# Fitting a nanobody to a nuclease A inhibitor-like protein

This site on a nuclease A inhibitor-like protein from the Terrabacteria group poses a mixed chemical problem. Nonpolar side chains lie exposed on strands and loops, close to acidic residues and open stretches of backbone. A binder has to cover the greasy parts while compensating any polar groups it takes away from water.

The target sequence is: MTYTVQILDETTARPQPVHALSLEFETETLSVQELIRRRVYEECLEFNAGAQERFRGLVIPEGMERELGSPALRRDRRVDWETQFAKATEAFQRNGIIVLVGDRQAEALDETVTLRLGERLEVTFIRLVPLVGG

The starting nanobody (VHH) is: QGQLVESGGGLVQPGGSLRLSCADAGDTSNTLLMAWYRQAPGKERELVARILSRDITQYADFVKGRFTISRDNAKSTLYLQMNSLKPEDTAMYYCARFSSDRETGRLQDYWGQGTRVTVSA

Modelled complex:
């Protein structure tokens, strides 16, 4: 028995939803923290297994934007999902990312998300415009 | 849905102060955040400040403590107190509200027409 969640990404710079990935769970309840972990784990796994030139996950891996002439990680380089998960939770807690479960904003990592079989639950990650460097 | 209407702009000398107001006559349920943006002639629109759930406030680096965003939920009004104004603050200032759509949960943005701030000697 599995529950499917559709993950969508938006930004306040240009509100335009983009389907990021689909996640499957075998439980009807999970924390917001676990939802973030699974999203981040799967996007890192997909990148590390494929030949994509550019990581398109929730947060940019350290060093990617510093590489001269190449905005993407090199093929022999792997993204550490634990590091990405820590960055994602920090971003959530500092209000750099808003998480919507359906139409409801999740406000804490320990908040419970309830899944219902047969429903097309959408979870939207909204990245807020960065304020650093102004 | 409602209209956002900014007011309080004007001509002020460097070092002066203005208080911008943004009246929001729309349905403000499901508001995720509100923000002030500005656009100077020939430049792209840039974020000045935003106010999130539970009144958490965040500011662009160029604000440097000179501006304060606040809101009065009873009056459905967003404010921007602008102190120590500089000529480079001259711009059209826009109020924005970002809400989740009741039907789809998608992000929706609502904008006012702007109020002009001119800072000159």
């Amino acid at each position: 028995m599995t529950y499917t969640v559709q993950i969508l990404d938006e930004t306040t710079a240009r509100p335009q939803p983009v389907h990021a990935l689909s996640l499957e769970f075998e439980t009807e309840t999970l924390s917001v923290q676990e939802l973030i972990r699974r999203r981040v784990y799967e996007e890192c796994l997909e990148f590390n297994a494929g030949a994509q030139e550019r990581f398109r996950g929730l947060v940019i891996p350290e060093g990617m934007e510093r590489e001269l002439g190449s905005p993407a990680l090199r093929r022999d380089r792997r993204v550490d999902w634990e590091t990405q998960f820590a960055k994602a939770t920090e971003a959530f807690q500092r209000n750099g990312i808003i998480v919507l479960v359906g139409d409801r904003q999740a406000e804490a990592l320990d908040e419970t998300v309830t899944l219902r079989l047969g429903e097309r639950l959408e979870v939207t990650f909204i990245r807020l415009v960065p304020l650093v460097g102004g | 849905q409602g209209q956002l209407v900014e007011s309080g702009g004007g001509l002020v000398q460097p070092g002066g102060s203005l208080r911008l107001s943004c009246a929001d006559a729309g349905d403000t349920s499901n508001t995720l955040l509100m923000a002030w943006y500005r656009q100077a002639p020939g430049k792209e629109r840039e974020l000045v400040a935003r106010i999130l759930s539970r009144d958490i406030t965040q500011y662009a680096d160029f604000v440097k403590g000179r501006f304060t965003i606040s809101r009065d939920n009873a009056k459905s009004t967003l404010y921007l107190q602008m102190n120590s104004l500089k000529p480079e603050d001259t711009a059209m200032y826009y109020c924005a509200r970002f809400s989740s759509d009741r039907e789809t949960g998608r992000l929706q943005d609502y904008w006012g027409q702007g109020t002009r701030v001119t800072v000159s000697a």

All complexes here are modeled, and the binding outcomes are predictions drawn from those models, not measurements. Numbering is sequential along each chain and follows no antibody scheme. Each variant is made from the running best and compared with it, beginning with the starting design.

## CDR1 and CDR2 at the target's C-terminal loop

L33Y changes a CDR1 leucine that rests against the target's Leu128. The variant ranks far lower, and the model cannot place it on the target with confidence. With no reliable contacts to inspect, any explanation is an inference, but tyrosine may be too bulky for the space beside Leu128.

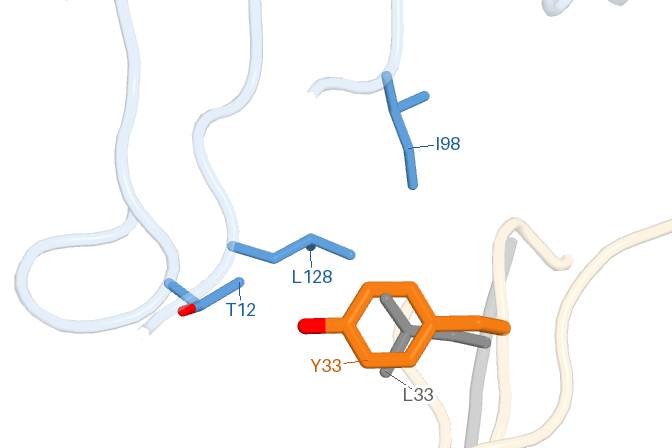
L33Y is shown near target Thr12, Ile98 and Leu128, with the old side chain gray, the new one orange and the target's residues blue. The close-ups each come from a single predicted structure, whose polar contacts are dashed; a bond that most other predictions lack is treated as absent in the text.

R50L replaces a CDR2 arginine that lies against target Leu128 and Leu131 and hydrogen-bonds to the backbone of Val129. Predicted binding is greatly reduced, and no dependable complex emerges. Leucine offers nonpolar surface, much as the stem of arginine does, so the missing reach and hydrogen bond are the likelier problem.

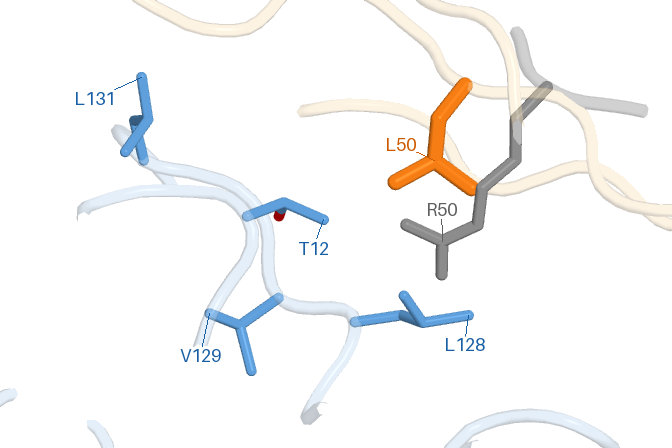
R50L is shown with target Leu128, Val129 and Leu131.

Q58F/F98D/S100K spans two binder loops. Gln58 in CDR2 hydrogen-bonds to the backbone of target Arg94 and touches Leu131. In CDR3, Phe98 meets target Thr12, while Ser100 grazes Leu100 and Asp103. The predicted effect is strongly negative, and the binding geometry becomes uncertain. Losing the glutamine amide or trading an aromatic ring for a charge could each be costly, but the edits cannot be judged separately.

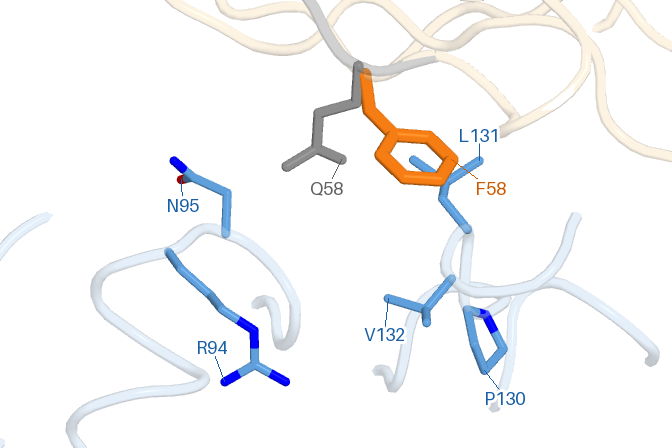
Q58F is laid onto the earlier pose, near target Arg94, Asn95 and Leu131.

R50E reverses the charge of the arginine that contacts target Leu128, Val129 and Leu131. This is expected to reduce affinity sharply, and the model finds no convincing placement. A charged glutamate cannot donate a hydrogen bond as arginine does, and it is probably a poor neighbor for the leucines.

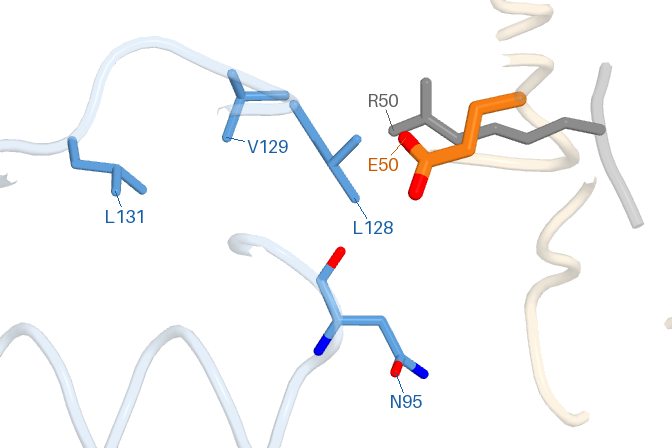
R50E appears beside target Asn95, Leu128, Val129 and Leu131.

## CDR2 around target Arg94, Asn95 and Glu107

R54I/F98L/R102N alters binder Arg54, which forms a salt bridge with target Glu107, along with Phe98, which sits on Thr12, and Arg102, which only brushes Asp103. The variant ranks much lower and yields no trustworthy contacts. It removes two positive charges near target acids and shrinks a nonpolar side chain, and any of these changes might contribute.

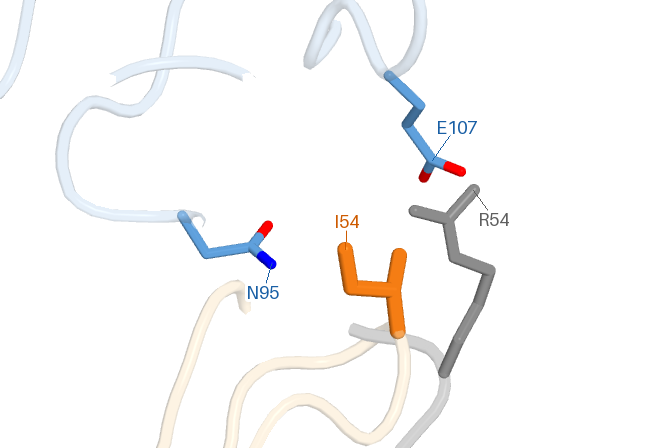
R54I is overlaid on the earlier pose, with target Asn95 and Glu107.

Q58L changes only the glutamine that bonds to the target's Arg94 backbone and leans on Leu131. Predicted binding falls steeply, with the nanobody's position left unresolved. Leucine is similar in size but has no amide, which suggests that polarity matters here in the starting design. The earlier variant containing Q58F fits that reading.

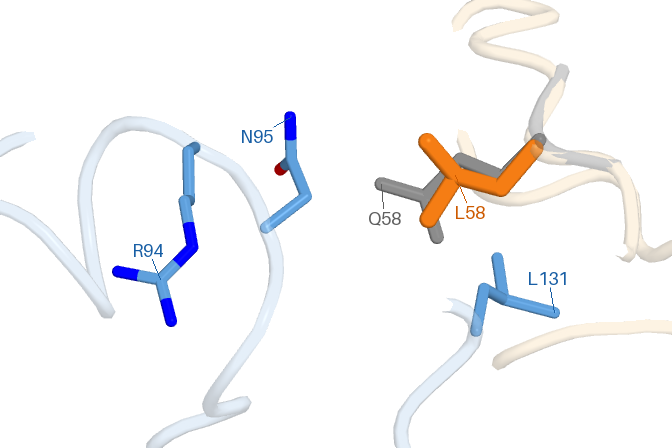
Q58L is placed on the earlier pose beside target Arg94, Asn95 and Leu131.

In L32Y/L52S/Y59V, the outgoing binder residues are Leu32, against target Leu100, Leu52, against Asn95, and Tyr59, in marginal contact with Leu131. The predicted effect is large and negative, and the modeled complex is unreliable. Crowding at position 32 and lost packing at position 52 are both plausible, though neither is isolated.

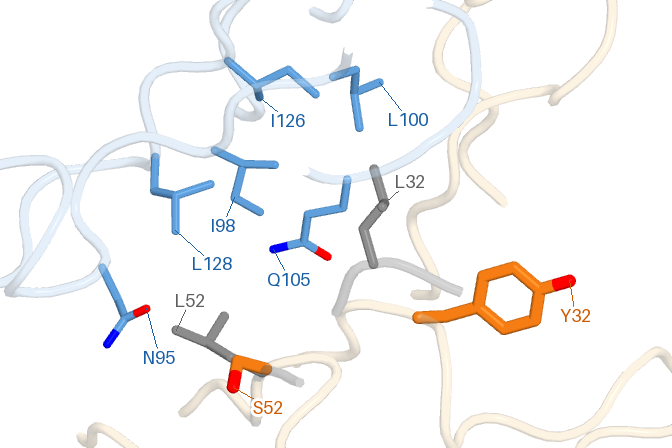
L32Y and L52S are laid onto the earlier pose, among target Asn95, Ile98, Leu100 and Leu128.

R54E puts an acid in place of the arginine paired with target Glu107. It ranks far lower, and no clear binding mode is found. The simplest inference is that an attraction has become a repulsion. Both variants that replace Arg54 fare badly, consistent with a useful salt bridge.

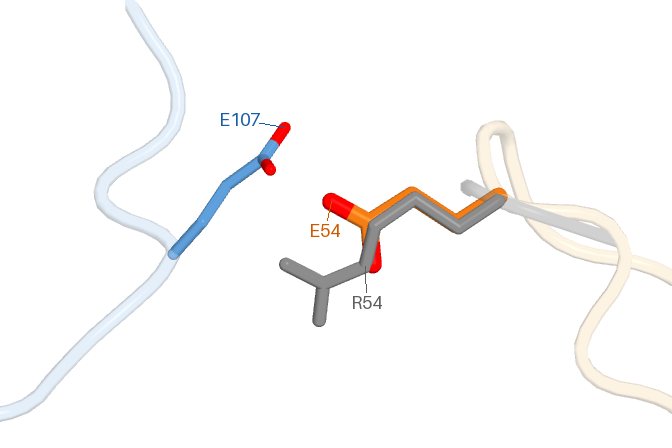
R54E is shown on the earlier pose with target Glu107.

## The target's strands and their flanking loops

R50W/G105S/D109Y replaces binder Arg50, with its contacts to target Leu128, Val129 and Leu131, and two CDR3 residues. Gly105 skims target Leu100, Gly102 and Asp103, and Asp109 touches Pro15. The combination is expected to reduce affinity greatly, and the model cannot settle on a complex. The single edits at position 50 make R50W the leading suspect, since a rigid indole is unlikely to reproduce arginine's geometry, but the other edits may contribute.

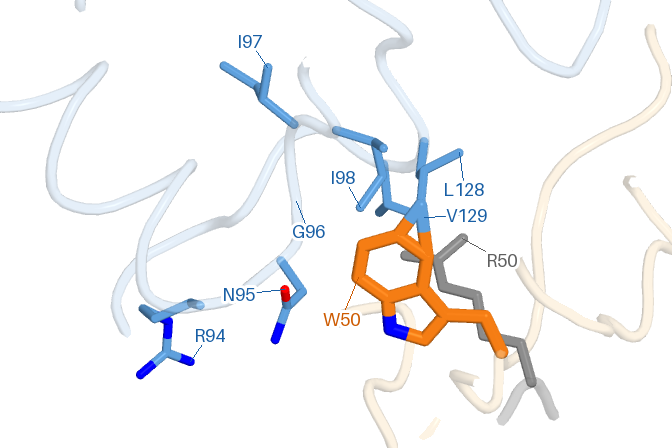
R50W is drawn with target Arg94, Asn95, Ile98, Leu128 and Val129.

L32I swaps the CDR1 leucine lying on target Leu100 for its isomer. Predicted binding is improved, and this variant becomes the running best. Ile32 keeps the Leu100 contact and also reaches target Ile98. Moving the branch point changes shape without adding volume, which probably gives a closer fit to these two nonpolar strand residues.

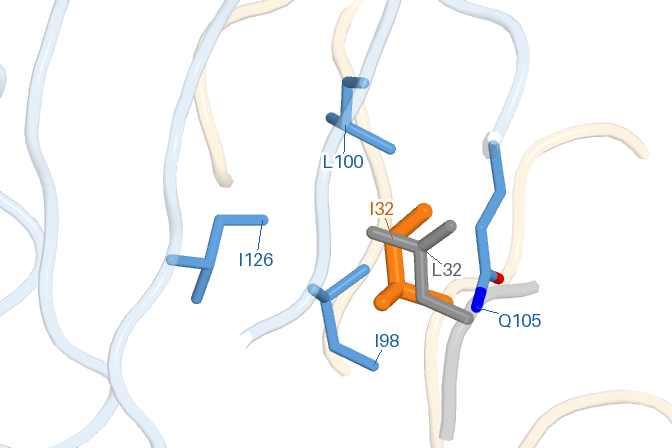
L32I is shown facing target Ile98, Leu100, Gln105 and Ile126.

G105R adds a long side chain where the binder's glycine now makes only glancing contact with target Leu100, Gly102 and Thr124. The variant ranks higher, so the edit is carried forward with L32I. Arg105 lies against target Leu8, Gly102 and Glu122 and forms a salt bridge with Glu122, while Ile32 picks up target Ile126. The likely benefit is that arginine reaches surface, including a complementary charge, that glycine leaves unused.

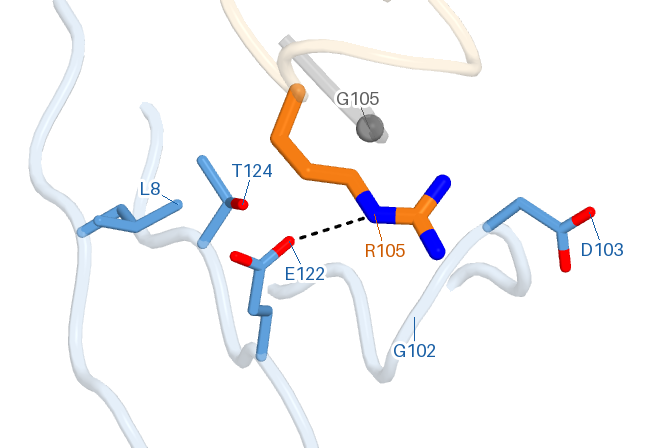
G105R appears with target Leu8, Gly102, Asp103, Glu122 and Thr124.

## CDR3 at target Thr12, Pro15 and Asp103

M34T/S100R/D109W changes three binder residues. In the running best, neither Met34 nor Asp109 holds a consistent target contact, and Ser100 just reaches target Leu100. The predicted effect is positive, and all three edits join the running best.

Arg100 forms a salt bridge with target Asp103. Trp109 covers target Thr12 and Pro15 and hydrogen-bonds to the Thr12 backbone, a pairing that suits an indole with its flat face and NH donor. Thr34 has no lasting contact with the target. Elsewhere, binder Phe98 gains contacts with Pro15 and Ile126, and Arg105 leaves Gly102 and Glu122 to pair with Asp103. The added charge pairing and aromatic packing plausibly explain the gain, but no single edit can take the credit.

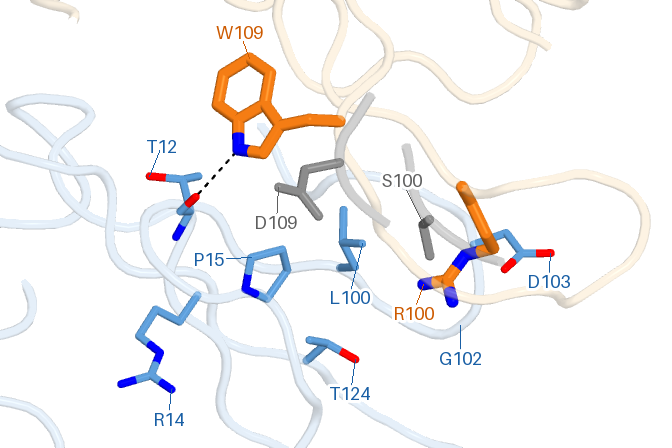
D109W and S100R are shown with target Thr12, Pro15, Leu100 and Asp103.

F98Y adds a hydroxyl to the binder ring that now contacts target Thr12, Pro15 and Ile126. It ranks lower and is not kept. Tyr98 retains those contacts and adds a hydrogen bond to target Glu10, so the contacts alone do not explain the drop. Perhaps stripping water from the hydroxyl and the acid costs more than the bond returns.

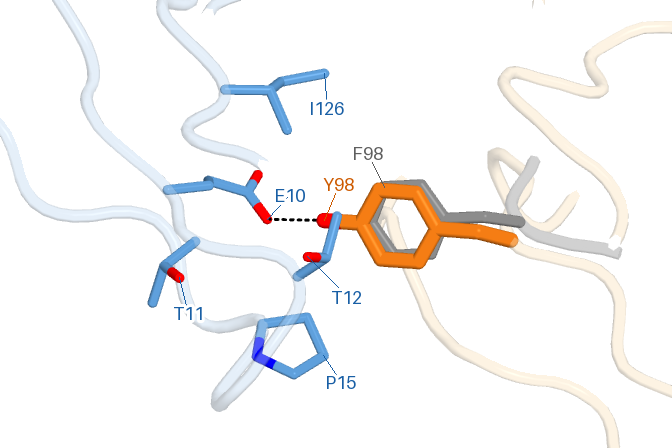
F98Y is drawn among target Glu10, Thr12, Pro15 and Ile126.

## CDR2 from target Gln105 to Leu131

R50G removes the side chain that spans target Leu128 and Leu131 and bonds to the Val129 backbone. Predicted binding is greatly reduced. Gly50 makes no stable contact, and the nanobody shifts on the target. Binder Ile32 loses Leu100, Leu47 loses Leu131 and Leu52 loses Asn95. Binder Leu33 and Tyr37 now touch target Thr12, with Tyr37 bonding to its backbone. Such widespread change suggests that Arg50 helps set the orientation of the whole binder.

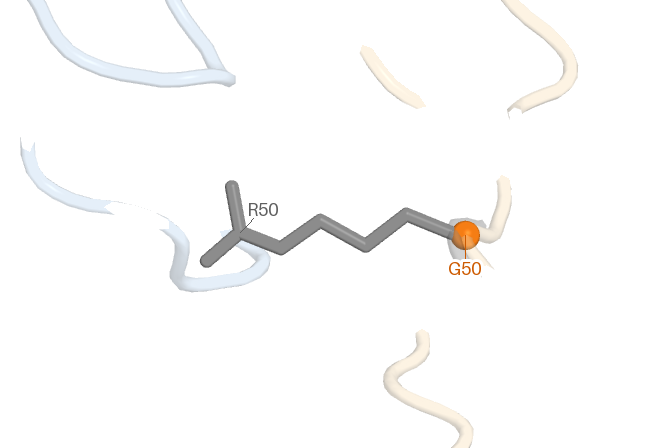
R50G is shown with the old binder laid onto the new pose and no target residue near enough to draw.

S53Q lengthens a CDR2 residue that hydrogen-bonds to target Gln105. Predicted binding is essentially unchanged, and the running best keeps serine. Gln53 rests against Gln105 without the hydrogen bond, so one modest interaction seems to substitute for another.

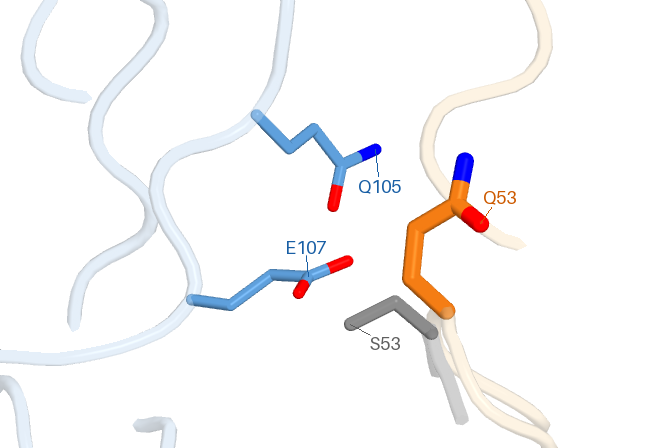
S53Q appears next to target Gln105 and Glu107.

S53Y puts an aromatic ring in place of the same serine, the partner of target Gln105. The variant ranks about level with the running best, which again stays. Tyr53 contacts target Gln105 and Glu107 and hydrogen-bonds to the Glu107 backbone. These extra contacts bring no clear predicted benefit, suggesting a tolerant position that contributes little either way.

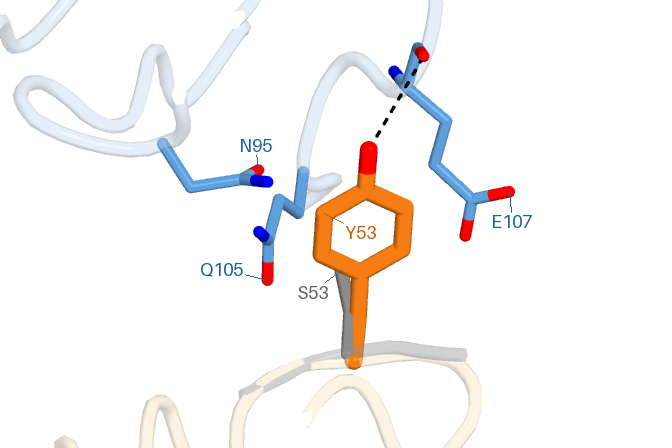
S53Y is shown with target Asn95, Gln105 and Glu107.

L52Y/R105H/R106F replaces binder Leu52, now against target Asn95 and Leu128, Arg105, paired with Asp103, and Arg106, which lies on Pro17. A large reduction in affinity is expected, and the variant has no well-defined placement. Tyrosine may crowd position 52, and a mostly neutral histidine would be a weaker partner for Asp103. The three effects cannot be separated.

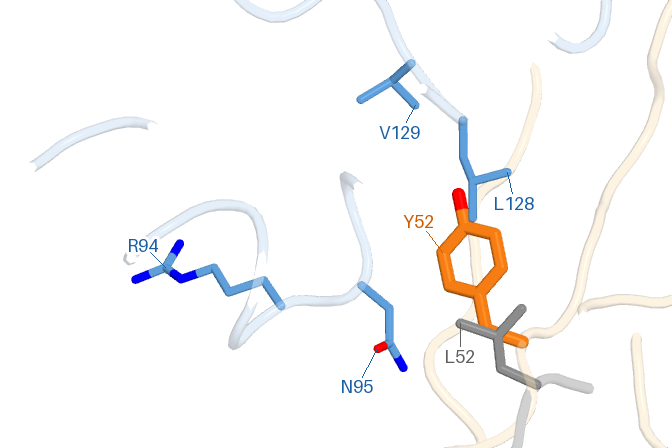
L52Y is drawn near target Arg94, Asn95, Leu128 and Val129.

R50D places a short acid where arginine meets target Leu128, Leu131 and the Val129 backbone. It ranks far lower. Asp50 holds no steady contact, and binder Trp109 loses its packing against target Pro15. Aspartate probably lacks both the reach and the donor chemistry for this loop, in keeping with the poor showing of every other replacement tried here.

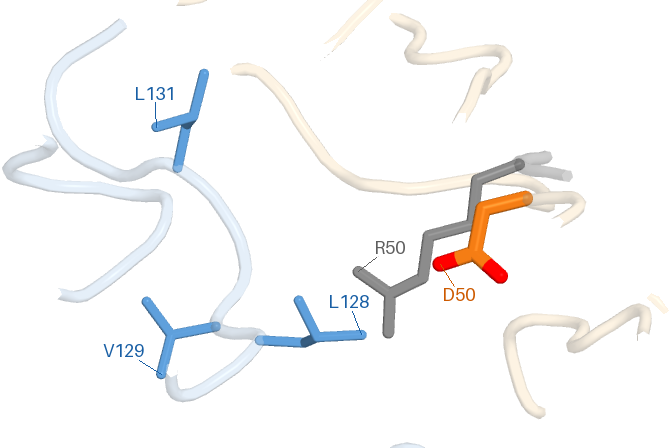
R50D is shown with target Leu128, Val129 and Leu131.

## The interface as a whole

The overall best design carries L32I/M34T/S100R/G105R/D109W. It ranks far higher than the start, and its interface is modeled with confidence.

Its sequence is: QGQLVESGGGLVQPGGSLRLSCADAGDTSNTILTAWYRQAPGKERELVARILSRDITQYADFVKGRFTISRDNAKSTLYLQMNSLKPEDTAMYYCARFSRDRETRRLQWYWGQGTRVTVSA

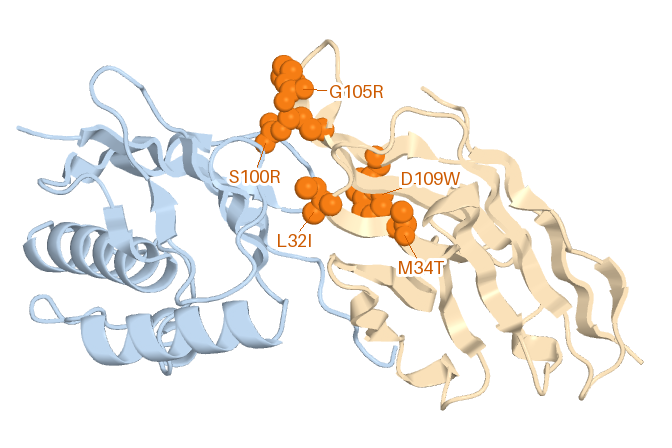
The whole final complex is shown with the target pale blue, the binder pale orange and the side chains that differ from the start as orange spheres.

The predictions most clearly favor arginine at binder position 50, where one side chain combines packing against target Leu128 and Leu131 with a hydrogen bond to the Val129 backbone. Around it they favor aliphatic residues: Ile32 on the target's Ile98, Leu100 and Ile126, and Leu33 on Leu128. Binder Leu47 and Leu52 extend this surface, although the first is never varied and the second changes only in combinations. Glutamine is preferred to leucine at position 58, even though its bond to target Arg94 is absent from the final model.

Opposite the target's acidic loop residues, the predictions favor positive charge, with Arg54 facing Glu107 and both Arg100 and Arg105 facing Asp103. Over target Thr12 and Pro15 they favor the aromatic rings of Phe98 and Trp109. The support for Arg100 and Trp109 comes from one shared variant that also carries Thr34. Position 53 accepts serine, glutamine or tyrosine about equally.

The predictions argue against replacing Arg50, putting an acid at position 54, or using tyrosine at position 33 or 98. As positions 53 and 98 show, an additional modeled contact does not by itself improve predicted binding.